# An antibody against a Burkholderia helix-turn-helix regulator

The starting design is an antibody Fv that sets its CDR-H3 and light-chain loops against the helices of a helix-turn-helix transcriptional regulator from the Burkholderia cepacia complex. Every structure and outcome here is computed, and none comes from an experiment.

Target: MRTSVQSPPAKPAPLKLYRIAEVARMLGVCRATVYNLVRDDRLTLVKIGRRASGITAASVEALVTNRSVE

Starting design: VH: EVQLVESGGGLVQPGGSLRLSCAASGFTISNYFMHWVRQAPGKGLEWVAYINSGGGRTDYADSVKGRFTISADTSKNTAYLQMNSLRAEDTAVYYCARLAEGLKYLPLGPLAYWGQGTLVTVSS VL: DIQMTQSPSSLSASVGDRVTITCRASQDVLKLLAWYQQKPGKAPKLLIYSADKLQSGVPSRFSGSGSGTDFTLTISSLQPEDFATYYCQQYLITPWTFGQGTKVEIK

In silico complex, binder last:
Amino acid sequence: MRTSVQSPPAKPAPLKLYRIAEVARMLGVCRATVYNLVRDDRLTLVKIGRRASGITAASVEALVTNRSVE
Amino acid sequence: EVQLVESGGGLVQPGGSLRLSCAASGFTISNYFMHWVRQAPGKGLEWVAYINSGGGRTDYADSVKGRFTISADTSKNTAYLQMNSLRAEDTAVYYCARLAEGLKYLPLGPLAYWGQGTLVTVSS
Amino acid sequence: DIQMTQSPSSLSASVGDRVTITCRASQDVLKLLAWYQQKPGKAPKLLIYSADKLQSGVPSRFSGSGSGTDFTLTISSLQPEDFATYYCQQYLITPWTFGQGTKVEIK
Repeated sequence: MRTSVQSPPAKPAPLKLYRIAEVARMLGVCRATVYNLVRDDRLTLVKIGRRASGITAASVEALVTNRSVE
Repeated sequence: EVQLVESGGGLVQPGGSLRLSCAASGFTISNYFMHWVRQAPGKGLEWVAYINSGGGRTDYADSVKGRFTISADTSKNTAYLQMNSLRAEDTAVYYCARLAEGLKYLPLGPLAYWGQGTLVTVSS
Repeated sequence: DIQMTQSPSSLSASVGDRVTITCRASQDVLKLLAWYQQKPGKAPKLLIYSADKLQSGVPSRFSGSGSGTDFTLTISSLQPEDFATYYCQQYLITPWTFGQGTKVEIK
């Protein structure tokens, strides 16, 4: 058992992903808008295996926190 | 300067109807989601509804779905809350609110601008 | 629905005290958490957004921390104008929900 006075180096958090439909509900938009946000690099889509995809929670948080005015 | 002014509150019997208005100035409501939040006397805050005034997207709290309708008239820069089938538990001060500067086209965000509120009392 | 639970429901404090209010979400809300101040007869005023970002015009004695489910609002040195009710609010998913409030009273 090692002893540590400082916080141990943080383990990389598991990548938290939301399904496209979940993100659409969160943002109050349709699924097409979610895909447009991915295309515009406002959200990050990650493929999980061959037929599954998810939106990273970090990109959802960044979108809401750092939205630009257009 | 951003301003929101609610009006239309009053005393109404259970089962009655009332329409609240939120007159906006200092910005164009079609660029923002507008929100209604209510507070029963002596109680906490409850989100009620939002509208994207430019696109017509809406959502409602379950407690008001089917009874309340949020709408907007962009030519008058005004949002509305039509309240039908009113119940005693709808008694509250109703605030309209807008997201912080720079937050448009999505409903998510903190509510930085609030009106003064208008009181709705539902009582026999 | 995501329930937001504040602690304590009320507290008494003196000018100059450090005050800490906690907010717990029933589900992970990331950092999409706001804090509001409300004085009697007035609308709520936004203090903190994104869990730890200070709204423009808010004194620096206010700070927020946390992510996920556990959040804290801190007033480092309480001032007479800070006696009010404080609310947390998640804005991740509808219905957006508020904590029940924490009343900060003069001792």

Numbering runs sequentially along each chain. H: and L: mark the antibody's heavy and light chains, and unprefixed residues belong to the target.

In CDR-H3, H:L106 rests on R67, H:P107 on L27 and G28, and H:L108 on M26 and L27. H:R57 of CDR-H2 meets V29. In CDR-L3, L:L92 and L:I93 cover M26. From CDR-L1, L:L30 and L:K31 lie against E61, L:L32 touches V64, and L:D28 forms a salt bridge with K16.

Each round tests a few swaps on the incumbent, the best design so far.

## The loops around M26 and L27

What comes of L to Y at position H:99, Y to K at H:105 and L to D at L:92? Predicted binding is far weaker, with no reliable pose. The heavy-chain residues had little target contact, but L:L92 lay on M26. Putting a carboxylate against that greasy side chain is a plausible cost.

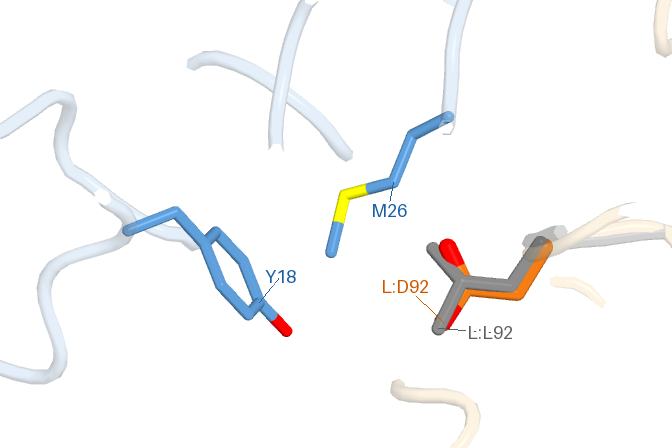
L to D at L:92 near Y18 and M26, overlaid on the earlier pose, with the old side chain gray, the new one orange and target residues blue. Dashes in these pictures mark polar contacts in a single prediction; some don't hold up in repeat predictions, and the text doesn't count them.

How about P to K at position H:107 with L to V at L:30? This pair is predicted to bind much more weakly and cannot be placed with confidence. Lysine brings charge to the uncharged L27 and G28, while valine shortens the side chain that reached E61. Either could matter.

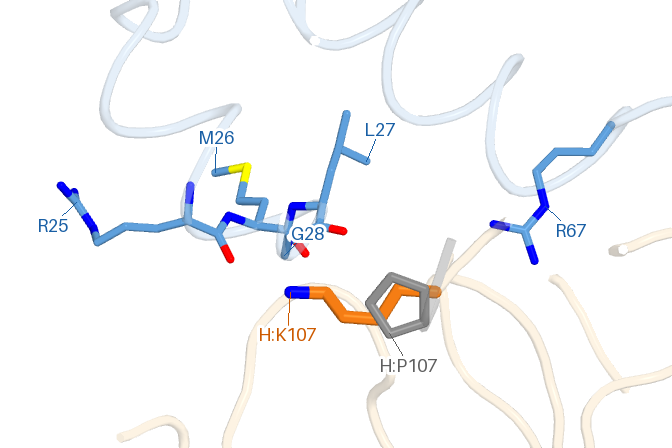
P to K at H:107, overlaid on the earlier pose, near M26, L27 and G28.

And G to K at position H:102 with I to V at L:93? The model predicts far weaker binding and finds no dependable pose. Valine offers R25 and M26 less surface than isoleucine did. H:G102 had no lasting contact, though its flexibility may help shape the loop.

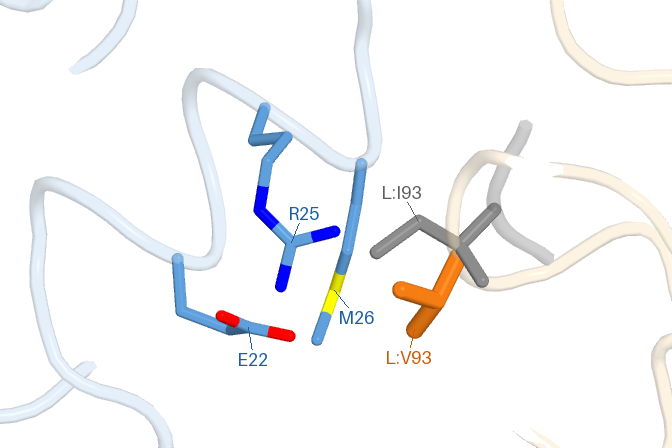
I to V at L:93, beside E22, R25 and M26.

What about E to D at position H:101, L to I at H:103 and P to L at H:107? The design is predicted to bind much more tightly and becomes the incumbent. H:L107 keeps proline's contacts with L27 and G28 and adds a backbone-to-backbone hydrogen bond with L27. Leucine has the backbone NH that proline lacks, which may help.

Elsewhere, L:T94 gains a hydrogen bond with R25 involving the backbone. H:I103 only grazes R67 and H:D101 has no stable contact, but the swaps arrive together and share the credit.

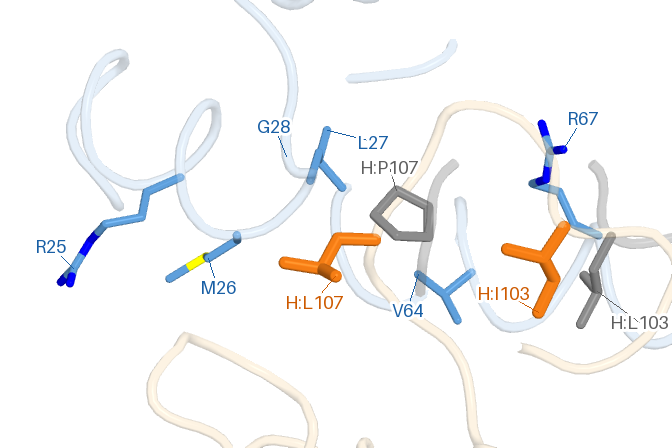
P to L at H:107 and L to I at H:103, with M26, L27, G28 and R67.

## The V64 helix and the V29 loop

Where do L to M at position L:32 and I to E at L:93 lead? They lead to weaker predicted binding. Methionine retains V64 and also reaches E61, but glutamate gives up isoleucine's hold on R25 and M26. Nonpolar contact seems more useful here than an acid near the arginine.

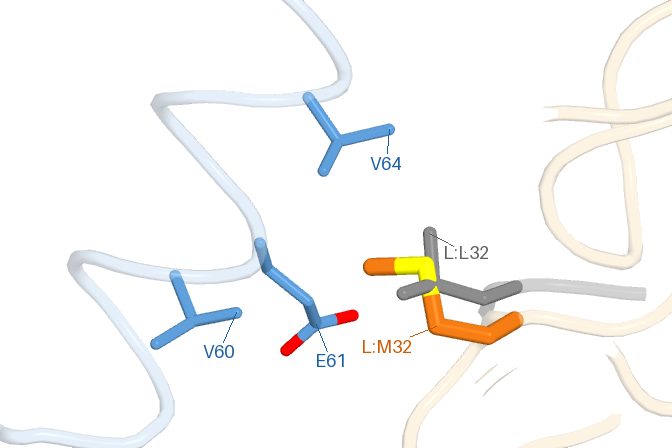
L to M at L:32, beside V60, E61 and V64.

What happens with R to I at position H:57, K to P at H:104 and A to L at H:112? Predicted binding is about the same, so the incumbent stays. Isoleucine meets V29 as arginine did, suggesting that this contact needs no charge. H:104 loses a faint touch on R67, H:112 stays out of contact, and H:L108 slips off M26.

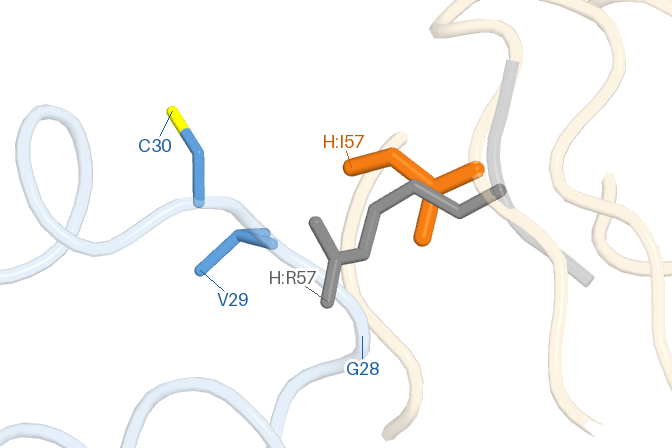
R to I at H:57, next to G28, V29 and C30.

## H:F33 and CDR-L1

How does the design take F to M at position H:33, L to R at L:32 and L to W at L:92? It is expected to bind far more weakly, and its placement becomes uncertain. In the incumbent, these residues lie on G28, V64 and M26, respectively. The swaps remove a flat ring from the glycine, bring charge to the valine and may crowd the methionine.

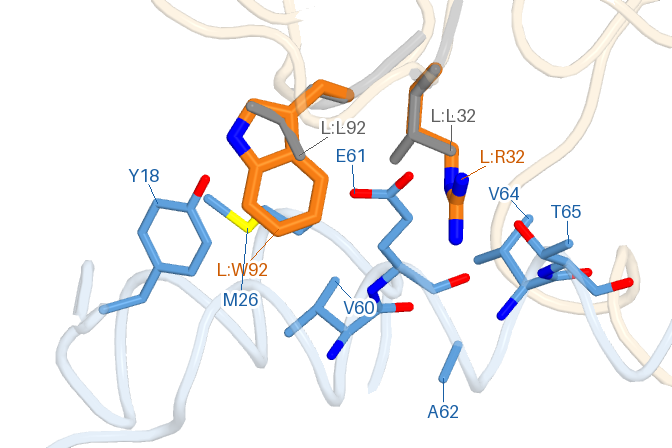
L to W at L:92 and L to R at L:32, overlaid on the earlier pose, near M26, E61 and V64.

What of F to V at position H:33, D to R at L:28 and L to P at L:30? Binding is predicted to weaken sharply, with no convincing pose. Arginine replaces an acid beside the positive K16, inviting repulsion. Proline constrains the loop where leucine met A57 and E61, and valine may fall short of G28.

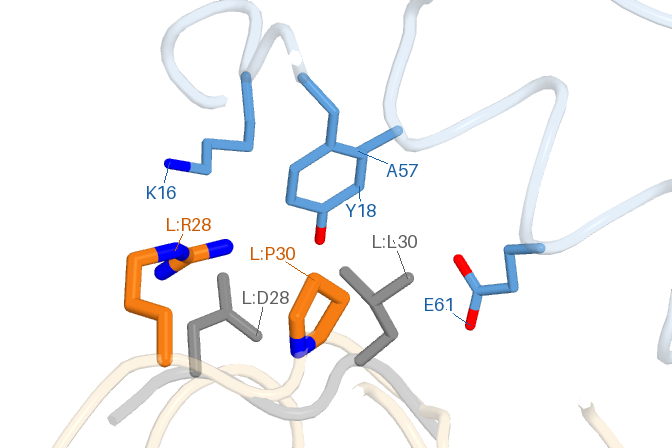
L to P at L:30 and D to R at L:28, with K16, Y18, A57 and E61.

Suppose the swaps are F to M at position H:33, L to P at H:107 and L to Q at L:30? Much weaker binding is predicted, and no pose is trustworthy. Proline probably forfeits the hydrogen bond with L27. Yet the starting design docked with that proline, so disturbing the contacts at G28, A57 and E61 may contribute.

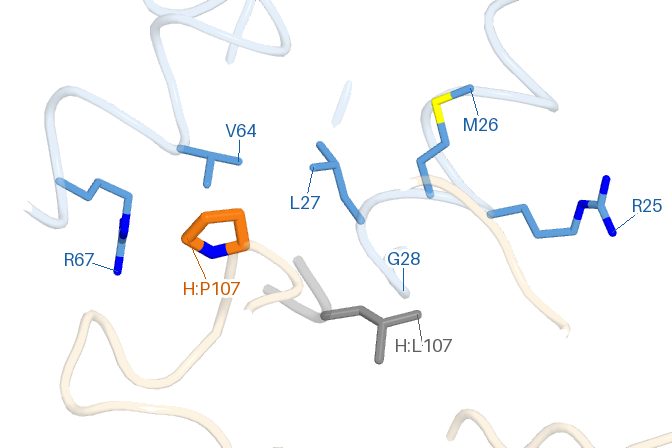
L to P at H:107, overlaid on the earlier pose, near M26, L27 and G28.

What follows from F to L at position H:33, I to M at H:103 and L to Q at L:32? The variant is predicted to bind far more weakly. Methionine settles against R67 and glutamine keeps V64, but H:33 lets go of G28. H:L106 also loses L63, and H:L108 loses M26 and L27, suggesting that the hydrophobic center has loosened.

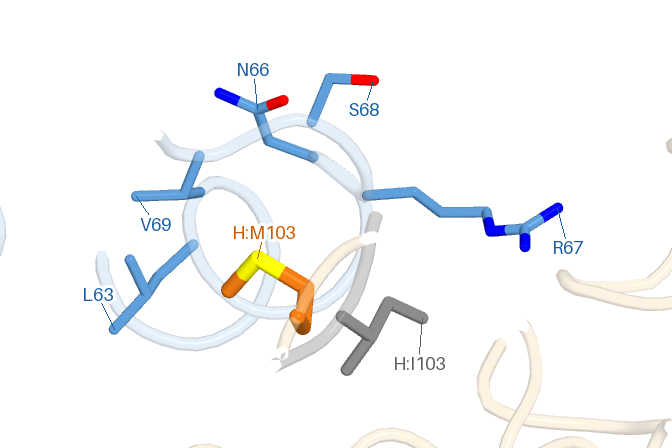
I to M at H:103, near L63, N66 and R67.

## CDR-H3 and its surroundings

How do N to F at position H:52, L to H at H:107 and L to M at L:30 fare? Predicted binding is much weaker. Histidine only brushes L27 and loses the hydrogen bond, so a backbone NH is evidently not enough. H:52 loses its slight touch on G28. Methionine trades A57 for Y18 and V60 while keeping E61, but L:K31 leaves E61 and H:L106 leaves L63.

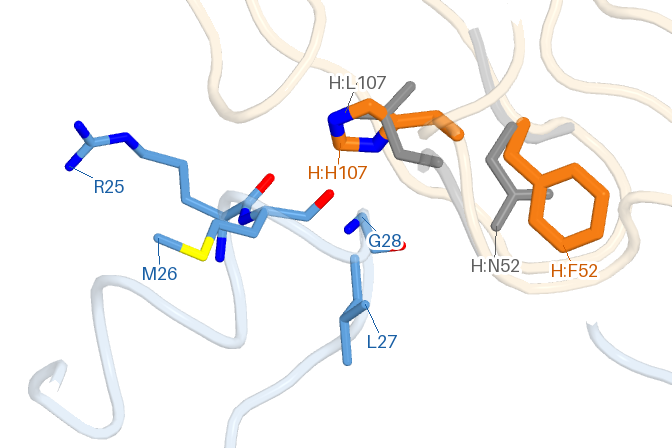
L to H at H:107 and N to F at H:52, with R25, M26, L27 and G28.

What do Y to A at position H:32 and G to A at H:109 do? The pair is predicted to bind more tightly and becomes the new incumbent. Neither position holds a steady contact before or after, so contacts do not explain the gain. Alanine may restrain CDR-H3 more than glycine does, but that is conjecture.

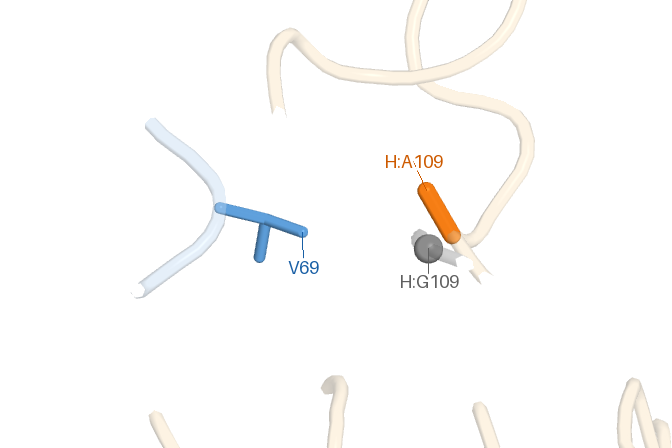
G to A at H:109, shown with V69.

What about L to G at position H:106, L to Y at L:30 and Y to K at L:49? The prediction is far weaker binding, without a settled pose. Glycine removes the side chain that spanned L27 and L63, and tyrosine may be too bulky beside E61. The framework residue L:Y49 had no persistent target contact.

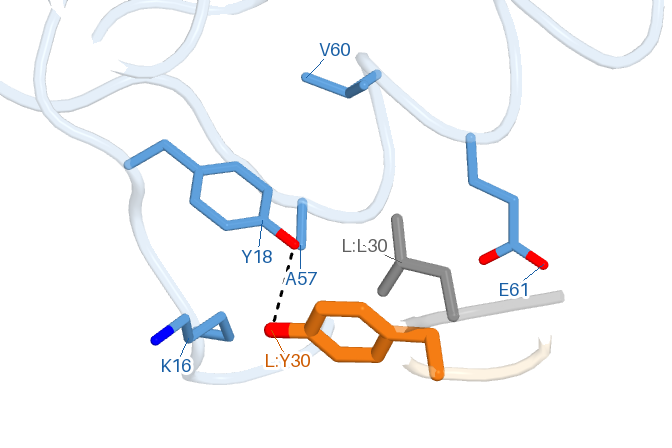
L to Y at L:30, among Y18, A57, V60 and E61.

And D to R at position H:101 with Y to T at H:105? Predicted binding is essentially unchanged, and the incumbent stays. Arginine skims V64, V69 and E70, where aspartate had no steady contact. Threonine grazes L27 and V29 just as tyrosine did. Both positions appear peripheral.

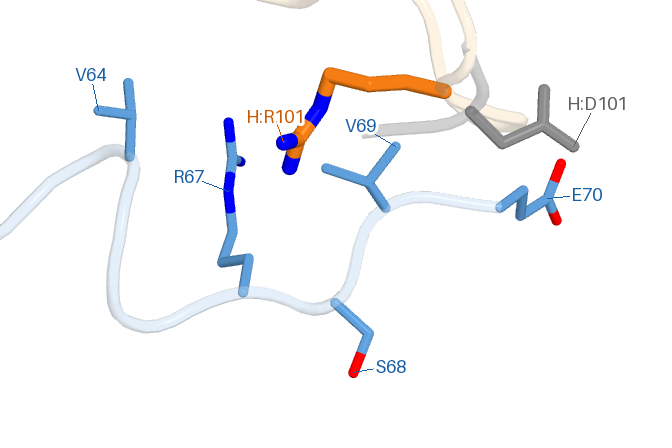
D to R at H:101, near V64, V69 and E70.

What results from L to I at position H:107 with T to D at L:94? The design is predicted to bind much more weakly and has no credible pose. The original residues made the hydrogen bonds with L27 and R25. Isoleucine branches closer to the backbone and may fit poorly, while aspartate adds charge, and their effects cannot be separated.

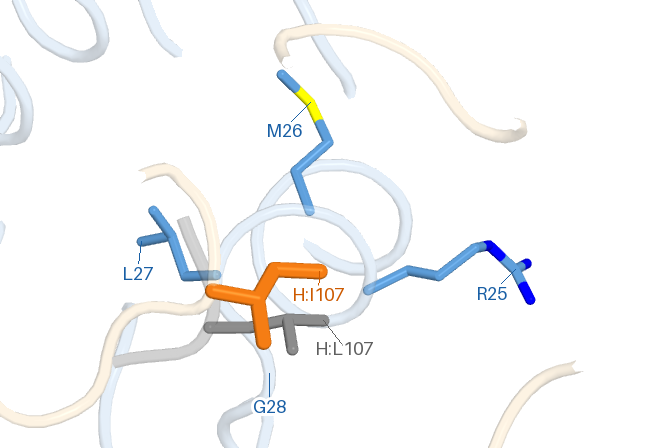
L to I at H:107, beside R25, M26, L27 and G28.

## The whole interface

The best design carries five heavy-chain swaps: Y to A at position H:32, E to D at H:101, L to I at H:103, P to L at H:107 and G to A at H:109. It is predicted to bind much more tightly than the start, with moderate confidence in the modelled interface.

Final design: VH: EVQLVESGGGLVQPGGSLRLSCAASGFTISNAFMHWVRQAPGKGLEWVAYINSGGGRTDYADSVKGRFTISADTSKNTAYLQMNSLRAEDTAVYYCARLADGIKYLLLAPLAYWGQGTLVTVSS VL: DIQMTQSPSSLSASVGDRVTITCRASQDVLKLLAWYQQKPGKAPKLLIYSADKLQSGVPSRFSGSGSGTDFTLTISSLQPEDFATYYCQQYLITPWTFGQGTKVEIK

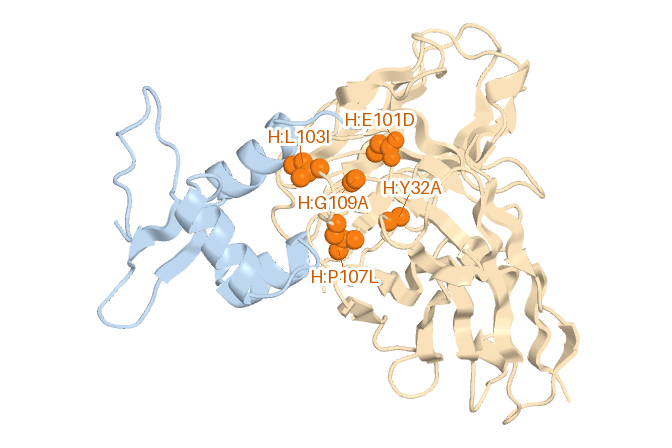
The final complex, with the target pale blue, the binder pale orange and the changed side chains as orange spheres.

## What the target wants

The predictions favor nonpolar cover for M26, L27, L63 and V64, supplied by leucines at H:106, H:107, H:108, L:32 and L:92 and isoleucine at L:93. They also favor keeping the hydrogen bonds from H:L107 to L27 and from L:T94 to R25. Around this center, H:F33 lays a ring on G28, while L:L30 and L:K31 meet E61. H:57, H:101 and H:105 look more tolerant.

The changes to avoid are new charges against the hydrophobic patch and altered size or branching in the side chains that cover it. Every variant replacing H:F33 or L:L30 is also predicted to bind far more weakly. No swap was tested alone, so these preferences remain inferences from combinations.